Designing a minibinder against a DUF5348 domain-containing protein

An exposed strand edge beside loops bearing hydrophobic side chains poses a double chemical problem: a partner must satisfy the backbone's hydrogen-bonding groups while covering nonpolar surface scattered among charged residues. The site on this target, a DUF5348 domain-containing protein from Lachnospiraceae, was of that kind.

Target sequence: MYEECQAEVRMQRMILKDGYYDETTYYCSVITYNPEEEDIYLLSGEAKLPVFSLDGIYECRIHTQEGEVSCVGVIEERYWNKLGNVIRVHVKNGFYKNLVN

Starting minibinder, 93 residues: NRLARVLREFERRLNEFLERVQARVAAEGEGGEEEYDFPYRVRQRVEVEEEGGRRRVRVRVEVELPPATEEEARELRRILEDFAEEVRRALRQ

Here is the predicted structure of the unmutated complex.
């Protein structure tokens, strides 16, 4: 589900109050979504390794054929393989649609 | 506040280190041969819990470097040890 969709990842808020907010938008593609574990795997489109925050709660905005859907989660795993830089986001509270889009 | 600074400095140090590891592995793979599925993997988690009106923060970071050189292993250990000490100091207030 969502495989090969383009996605935008940005920090929505911080886990710790008074943390450092990062306004960077990272452009990724969806590798896969594991509904049993509620994990979405994203392939980073950036040439340079993104600096994701341990303190960040991130919004993933996914562009599907039927419109945009979003989820919010934390980045729990990062690794590099033959595909490139992979990020695992653990999703909180499912997916939602942006009403303004 | 102090903990947020510790996390940000750690993130920067670790990211710079991982970029060097990635570059070294890429350079060594110029024969078209790949010996590892990933030159590094990081698992990370920050948890906040409240007990009796007190907040408890747990920070867990696991770093795996299957193709690490001895120098890279020592540097990673130093990065992680410094991070653990700084987190401990930040949580003692």
């Amino acid at each position: 589900m969502y495989e090969e969709c383009q996605a935008e990842v940005r920090m929505q808020r911080m886990i710790l109050k008074d943390g450092y907010y990062d306004e960077t938008t990272y452009y990724c593609s969806v590798i896969t979504y594991n509904p049993e574990e509620e994990d979405i795997y994203l392939l980073s489109g950036e040439a340079k390794l993104p600096v994701f925050s341990l303190d960040g709660i991130y919004e993933c905005r996914i562009h599907t054929q039927e419109g945009e859907v979003s989820c919010v989660g934390v980045i729990e795993e990062r690794y590099w393989n033959k595909l490139g830089n992979v990020i695992r986001v653990h999703v909180k509270n499912g997916f939602y649609k942006n009403l303004v889009n | 506040n102090r903990l947020a600074r510790v996390l940000r400095e750690f993130e920067r140090r670790l990211n710079e280190f991982l970029e060097r590891v990635q570059a070294r592995v890429a350079a060594e793979g110029e024969g078209g041969e790949e010996e590892y599925d990933f030159p590094y993997r990081v698992r990370q988690r920050v948890e906040v819990e409240e007990e009796g009106g007190r907040r408890r923060v747990r920070v867990r970071v696991e770093v795996e470097l299957p193709p690490a050189t001895e120098e890279e292993a020592r540097e990673l250990r130093r990065i992680l040890e410094d991070f653990a000490e700084e987190v401990r100091r930040a949580l003692r207030q």

All structures were computed, and each change in binding reflects how a prediction rated that variant's interface, with nothing measured.

In the starting model, the binder's first strand ran alongside the target's strand from Ile75 to Trp80. The binder's first helix crossed the target loop carrying Leu49, Ser53 and Leu54, and its second strand reached the target's Leu16 and Leu54. Each trial made one or more substitutions in the current lead, the best design up to that point, and was compared with it.

Trial 1. The substitution was Tyr40 to Arg, in the first strand. The tyrosine had rested against the target's Leu49, Tyr79 and Trp80 and hydrogen-bonded to its Asn85. Computed binding went down, and the starting design remained the current lead. Of those partners, arginine kept only Trp80, adding a backbone hydrogen bond to it, while binder Asn15 lost its hold on target Leu49. The aromatic ring probably filled this largely nonpolar patch better than a flexible, charged chain.

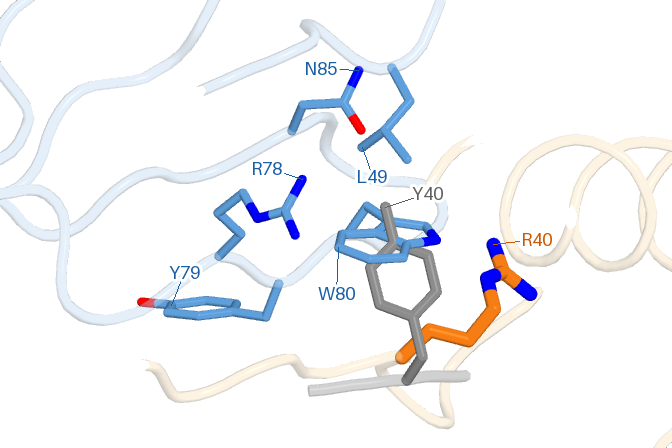
Tyr40 to Arg, with the old side chain in gray, the new one in orange, and target Leu49, Tyr79, Trp80 and Asn85 in blue. In every panel, a dashed line is a polar contact in that particular model; only those that persist from model to model count as bonds in the text.

Trial 2. Asn1 to His changed the binder's first residue, which had only grazed the target's Asp18. The modelled interaction was essentially unchanged, so Asn1 stayed. His1 made a backbone hydrogen bond with that aspartate, but a bond at a presumably mobile chain end seemed to be worth little.

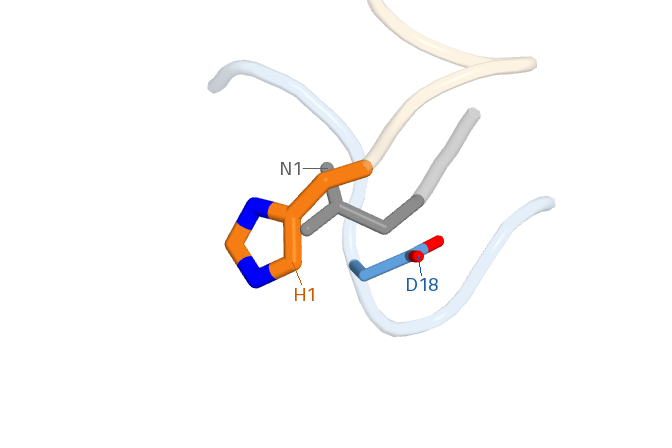
Asn1 to His, beside target Asp18.

Trial 3. Val42 to Lys altered a first-strand residue whose backbone had paired with that of target Arg78. The substitution was computed to be unfavorable and was dropped. The pairing survived, but the lysine placed its positive charge near the arginine's, making repulsion a likely cause. Binder Glu11 also lost its hydrogen bond to the backbone of target Leu54.

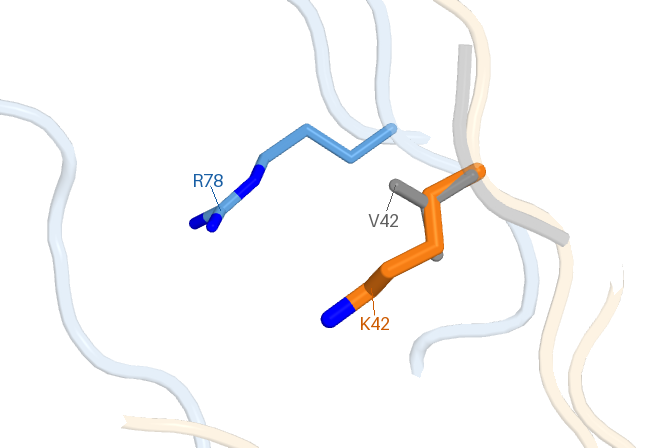
Val42 to Lys, beside target Arg78.

Trial 4. In the first helix, Leu7 to Phe replaced a side chain at the very edge of contact with the target's Leu16, Leu54 and Asp55. Computed binding went up, and this variant became the current lead. Phenylalanine settled against all of them, suggesting that its larger, flat ring filled space that leucine had left open.

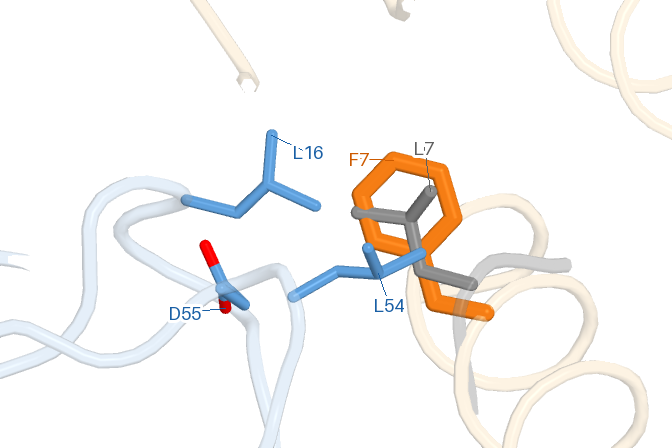
Leu7 to Phe, with target Leu16, Leu54 and Asp55.

Trial 5. One helical turn along, Glu11 to Asp shortened a side chain that had lain against target Ser53 and Leu54 and hydrogen-bonded to the latter's backbone. The modelled interaction got stronger, and Asp11 was carried forward. Its own contacts matched glutamate's. Elsewhere, binder Phe83 reached target Leu54 and binder Val25 met target Trp80, while binder Asn15 and Tyr40 lost touch with target Arg78 and Leu49, respectively. A shorter chain may have made the same bond with less loss of flexibility, though the contacts gave no clear explanation.

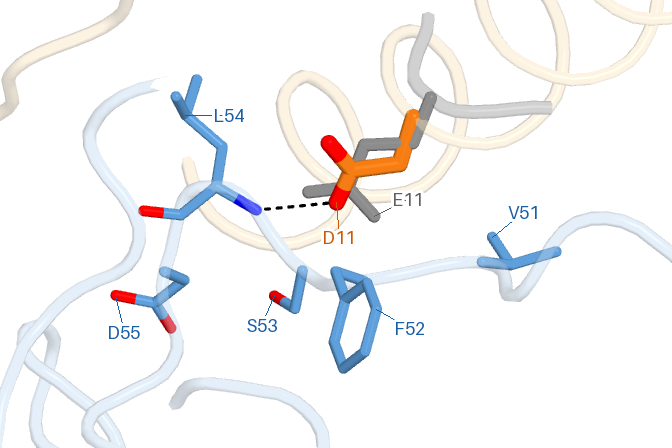
Glu11 to Asp, with the target segment from Val51 to Asp55.

Trial 6. Asp11 to Glu, Gln44 to Phe and Arg56 to Gly came together. Asp11 had engaged target Ser53 and Leu54, while Arg56, in the second strand, had no lasting partner. Gln44, in the first strand, had touched target Leu54 and Glu76 and hydrogen-bonded to the target backbone at Ile75 and Glu76. Computed binding went down sharply, and the set was discarded. Glu11 kept aspartate's contacts. Phe44 lay against target Leu54, Ile75 and Arg78 but gave up the bond to Ile75, and binder Phe7 and Phe83 came away from Leu54. Crowding by the new ring, reversal of the previous gain and a strand loosened by glycine could all have contributed.

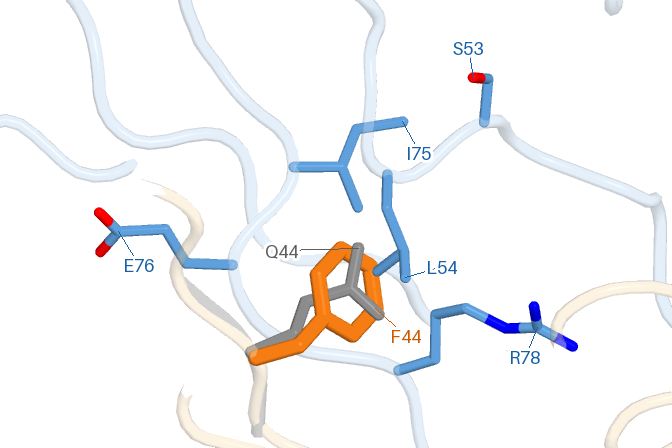
Gln44 to Phe, with target Leu54, Ile75, Glu76 and Arg78.

Trial 7. Ala4 to Glu, Arg8 to Pro and Asp11 to Leu all fell in the first helix. Ala4 and Arg8 had leaned on target Tyr20, and Asp11 had bonded to the backbone of target Leu54. The combination was expected to reduce affinity greatly and was not kept. Glu4 met target Gly19, Pro8 stayed by Tyr20, and Leu11 shifted to target Val51 and Phe52 without the hydrogen bond. Binder Leu3 left target Leu16, and binder Asn15 traded its bond to target Leu49 for others. Both the missing carboxylate and a helix distorted by proline were plausible causes.

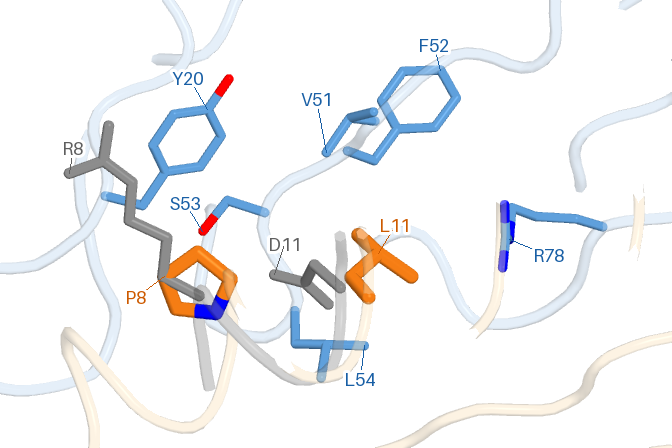
Asp11 to Leu and Arg8 to Pro, with target Tyr20, Val51, Phe52 and Leu54.

Trial 8. Phe7 to Trp enlarged the ring that sat against the target's Leu16, Leu54 and Asp55. The modelled interaction got much weaker, so Phe7 stayed. Tryptophan retained Leu16 and Asp55, but neither it nor binder Asp11 fitted against Leu54, and binder Asn15 lost its bond to target Leu49. The space seemed to have a preferred size, with leucine too small and tryptophan too bulky.

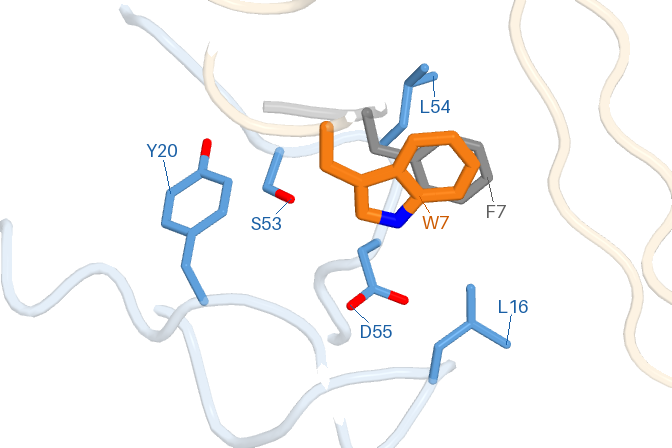
Phe7 to Trp, with target Leu16, Leu54 and Asp55.

Trial 9. Gln22 to Arg changed a first-helix residue lying against target Trp80. Computed binding held about level, and the current lead stood. Arginine kept that contact, reached target Leu49 and hydrogen-bonded to the backbone of target Ala47. Binder Tyr40 also met Leu49 as binder Asn15 eased away from it. The added contacts may only have offset the cost of ordering a long side chain.

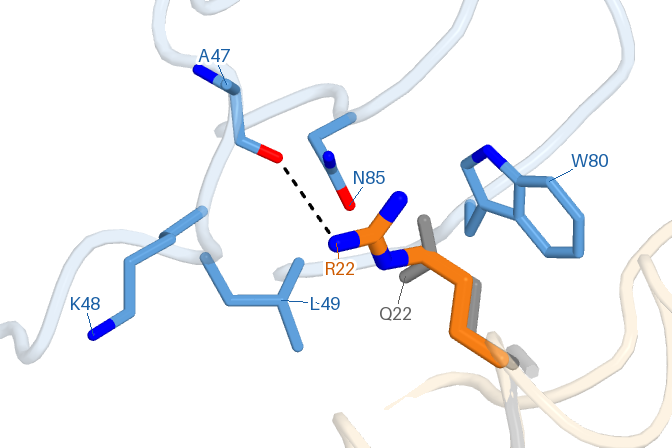
Gln22 to Arg, with target Ala47, Leu49 and Trp80.

Trial 10. In the loop before the first strand, Phe38 to Ile replaced a ring that had skimmed target Trp80. This was computed to be roughly neutral and was not adopted. Isoleucine rested on target Tyr79 instead, apparently exchanging one peripheral contact for another.

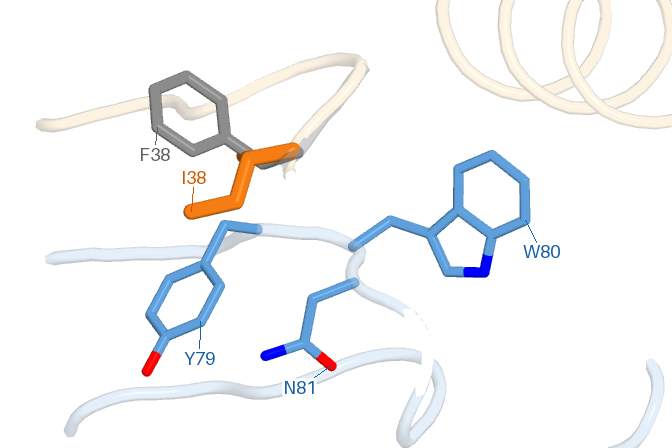
Phe38 to Ile, with target Tyr79, Trp80 and Asn81.

Trial 11. Gln22 to Arg and Val25 to Ile, in the first helix, were combined with Pro39 to Leu, in the first strand. All three old residues had touched target Trp80. The set was expected to enhance affinity, and all three entered the current lead. Arg22 repeated its contacts from trial 9, Ile25 had no persistent partner, and Leu39 both lay against Trp80 and paired with its backbone. Binder Phe38 and Tyr40 gained contact with target Asn81 and Leu49, respectively. Since Arg22 alone had made little difference, replacing proline, which lacks a backbone NH, plausibly helped by extending the strand pairing, but that substitution was never tested alone.

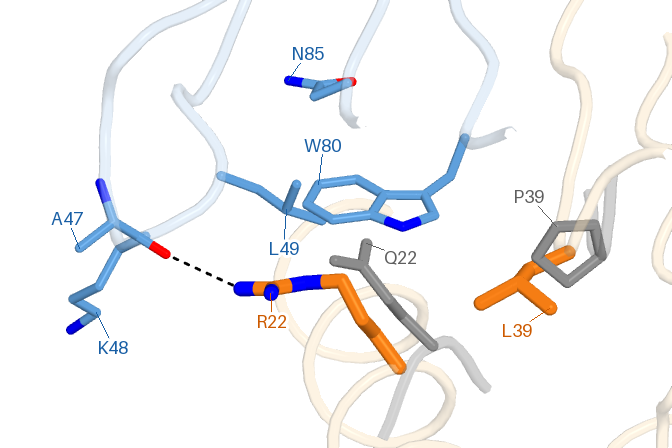
Gln22 to Arg and Pro39 to Leu, with target Ala47, Leu49 and Trp80.

Trial 12. Gly32 to Glu added a charge in the second helix, where glycine had made no regular contact with the target. Computed binding scarcely moved, and Gly32 stayed. The glutamate found no partner either, and binder Asp11 lost a hydrogen bond to target Ser53 at no evident cost.

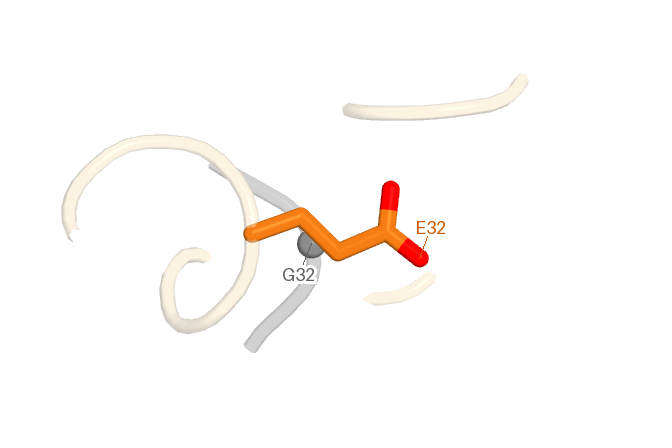
Gly32 to Glu, with no target residue near enough to show.

Trial 13. Arg8 to Leu in the first helix accompanied Tyr40 to Val and Val48 to Met in the first strand. On the target, Arg8 had touched Tyr21, Tyr40 had engaged Leu49, Tyr79, Trp80 and Asn85, and Val48 had brushed Ile15 and Leu16. The result was computed to be strongly unfavorable and was set aside. Leu8 met target Tyr20 and Met48 met target Ile15, but Val40 held only Trp80, and binder Asn15 again lost its bond to Leu49. In light of trial 1, removing the tyrosine was the likeliest cause, although the other substitutions may have added to it.

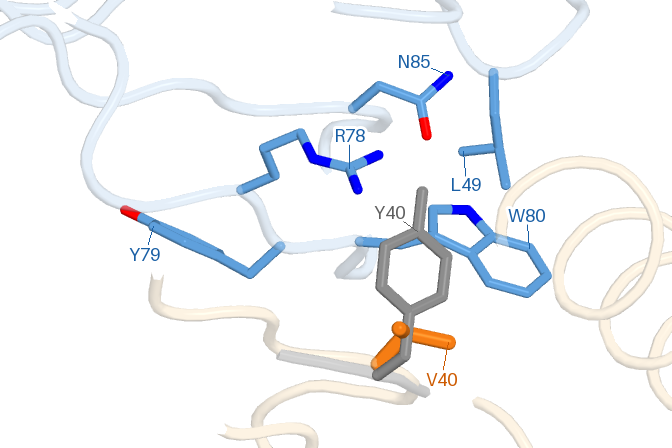
Tyr40 to Val, with target Leu49, Tyr79, Trp80 and Asn85.

Trial 14. Gly31 to Ala added a methyl group at a second-helix position with no settled target partner. The modelled interaction remained much the same, and the substitution was not retained. Alanine also stayed clear of the target, which probably explained the indifference.

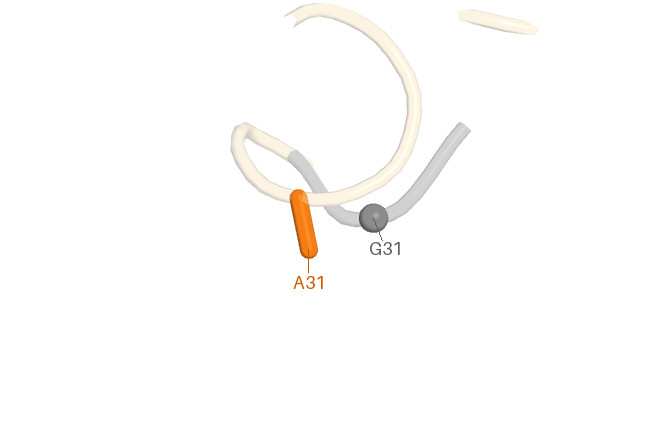
Gly31 to Ala, with no target residue within drawing distance.

Trial 15. Arg45 to Pro replaced a first-strand residue that had formed a salt bridge with target Glu76. Computed binding went down, leaving the current lead in place. Proline made only glancing contact with that glutamate. Besides removing the charge pair, its constrained backbone may have distorted the strand next to binder Gln44, which paired with the target.

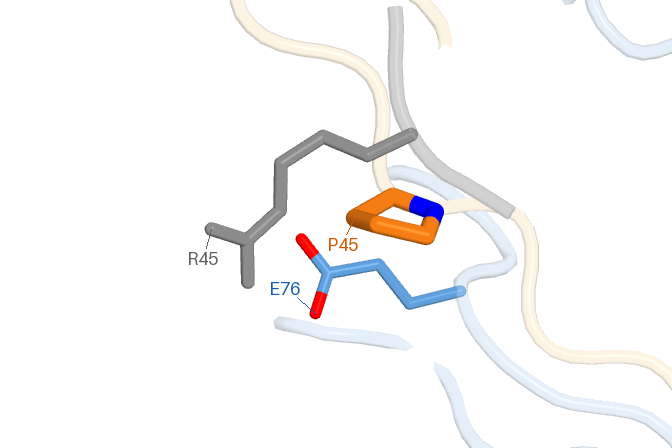
Arg45 to Pro, beside target Glu76.

Trial 16. Phe38 to Tyr added a hydroxyl to the loop residue now resting on target Asn81. No appreciable change in affinity was predicted, so Phe38 stayed. Tyrosine kept the same contact, and its hydroxyl appeared to add nothing. Binder Asn1 met target Asp18, while binder Asp11 lost its bond to target Ser53.

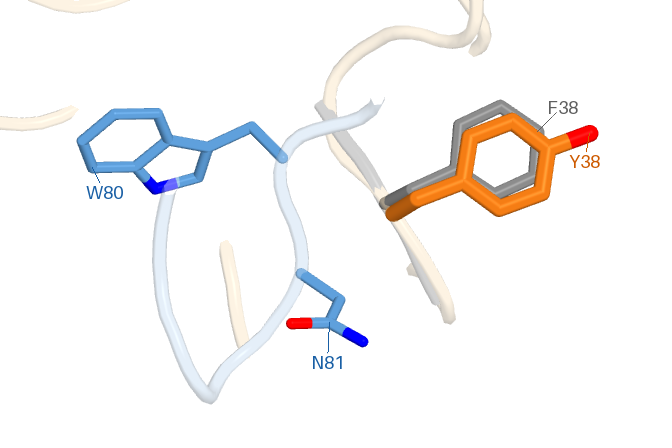
Phe38 to Tyr, with target Trp80 and Asn81.

Trial 17. Gly31 to Ala and Phe38 to Tyr were joined by Pro67 to Phe, in a later loop. Only Phe38 had made a consistent contact, with target Asn81. Together they were computed to be about neutral, and none was kept. Ala31 and Phe67 stayed off the target, and Tyr38 touched it only lightly. Binder Ala4 gained contact with target Leu16, while binder Asp11 sat less closely on target Leu54 and binder Arg22 lost its bond to target Ala47. These shifts were presumably minor or offsetting.

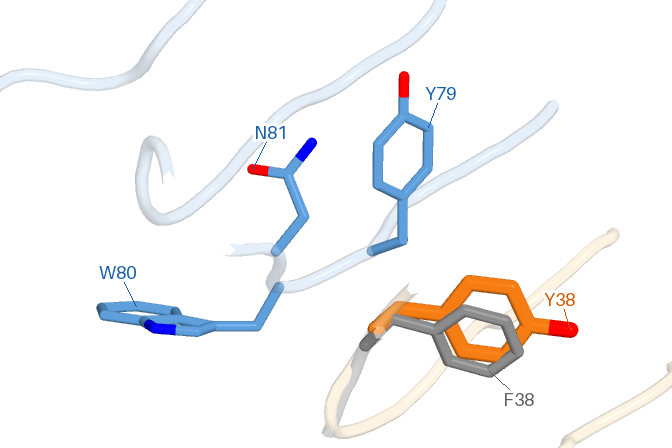
Phe38 to Tyr, with target Tyr79, Trp80 and Asn81.

Trial 18. In the second strand, Arg55 to Leu replaced a residue hydrogen-bonded to the backbone of target Leu16. Computed binding stayed about where it was, and Arg55 remained. Leucine made no lasting contact, and the salt bridge from binder Arg45 to target Glu76 also disappeared. Both links thus seemed dispensable, which pointed toward backbone distortion as the problem in trial 15.

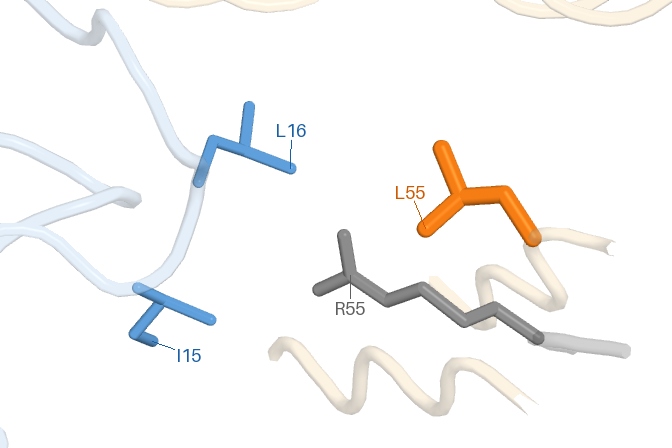
Arg55 to Leu, with target Ile15 and Leu16.

Trial 19. Asp37 to Glu lengthened a loop residue that had just reached target Asn81. The modelled interaction was about as strong as before, and the current lead was kept. Glutamate only skirted target Asn81 and Lys82, probably too loosely to matter. Binder Asn1 gained a hydrogen bond to target Asp18, echoing the neutral contact of trial 2.

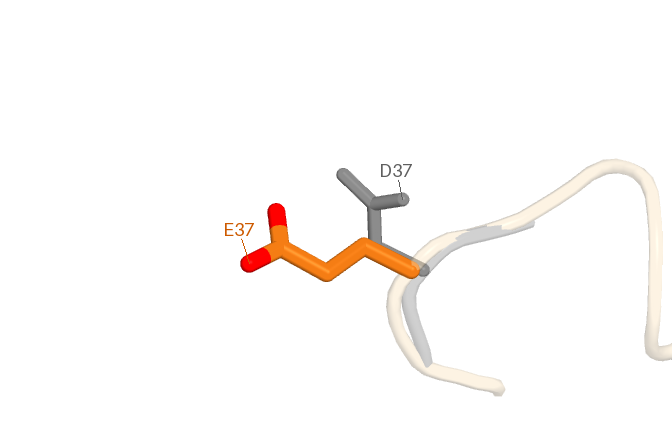
Asp37 to Glu, with no target residue close enough to appear.

The best design overall was the one from trial 11, carrying Leu7 to Phe, Glu11 to Asp, Gln22 to Arg, Val25 to Ile and Pro39 to Leu. Its computed binding was far stronger than the starting design's, and its interface was predicted with confidence.

Final sequence: NRLARVFREFDRRLNEFLERVRARIAAEGEGGEEEYDFLYRVRQRVEVEEEGGRRRVRVRVEVELPPATEEEARELRRILEDFAEEVRRALRQ

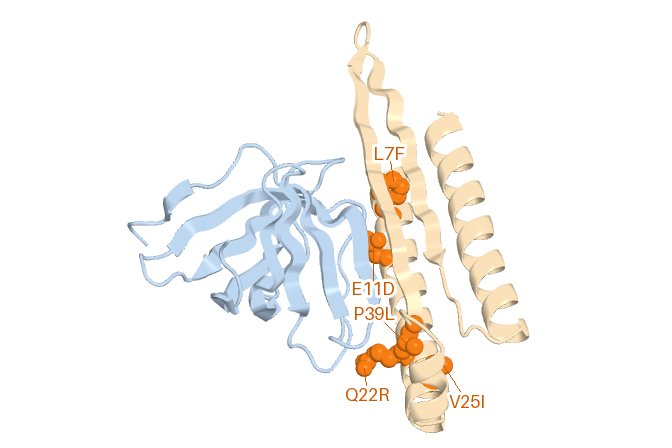
The whole final complex, with the target in pale blue, the binder in pale orange and the side chains that differ from the start as orange spheres.

On the binder's first helix, the predictions favored a close fit around target Leu54: phenylalanine at position 7, in preference to leucine or tryptophan, and the short carboxylate of aspartate at position 11. Binder Asn15 was never substituted, but its hydrogen bond to the backbone of target Leu49 vanished in several designs computed to be weaker, so it looked worth preserving.

Along the binder's first strand, the predictions favored tyrosine at position 40 and backbone pairing with target Glu76, Arg78 and Trp80. Leu39 was favored in company with Arg22 and Ile25, and the case for a polar glutamine at position 44 likewise rested on a combined trial. They argued against a positive charge at position 42, beside target Arg78, and against proline within this strand or, less certainly, the first helix. Substitutions at the binder's amino terminus, in its second helix and in its loops made little computed difference, even when they added contacts.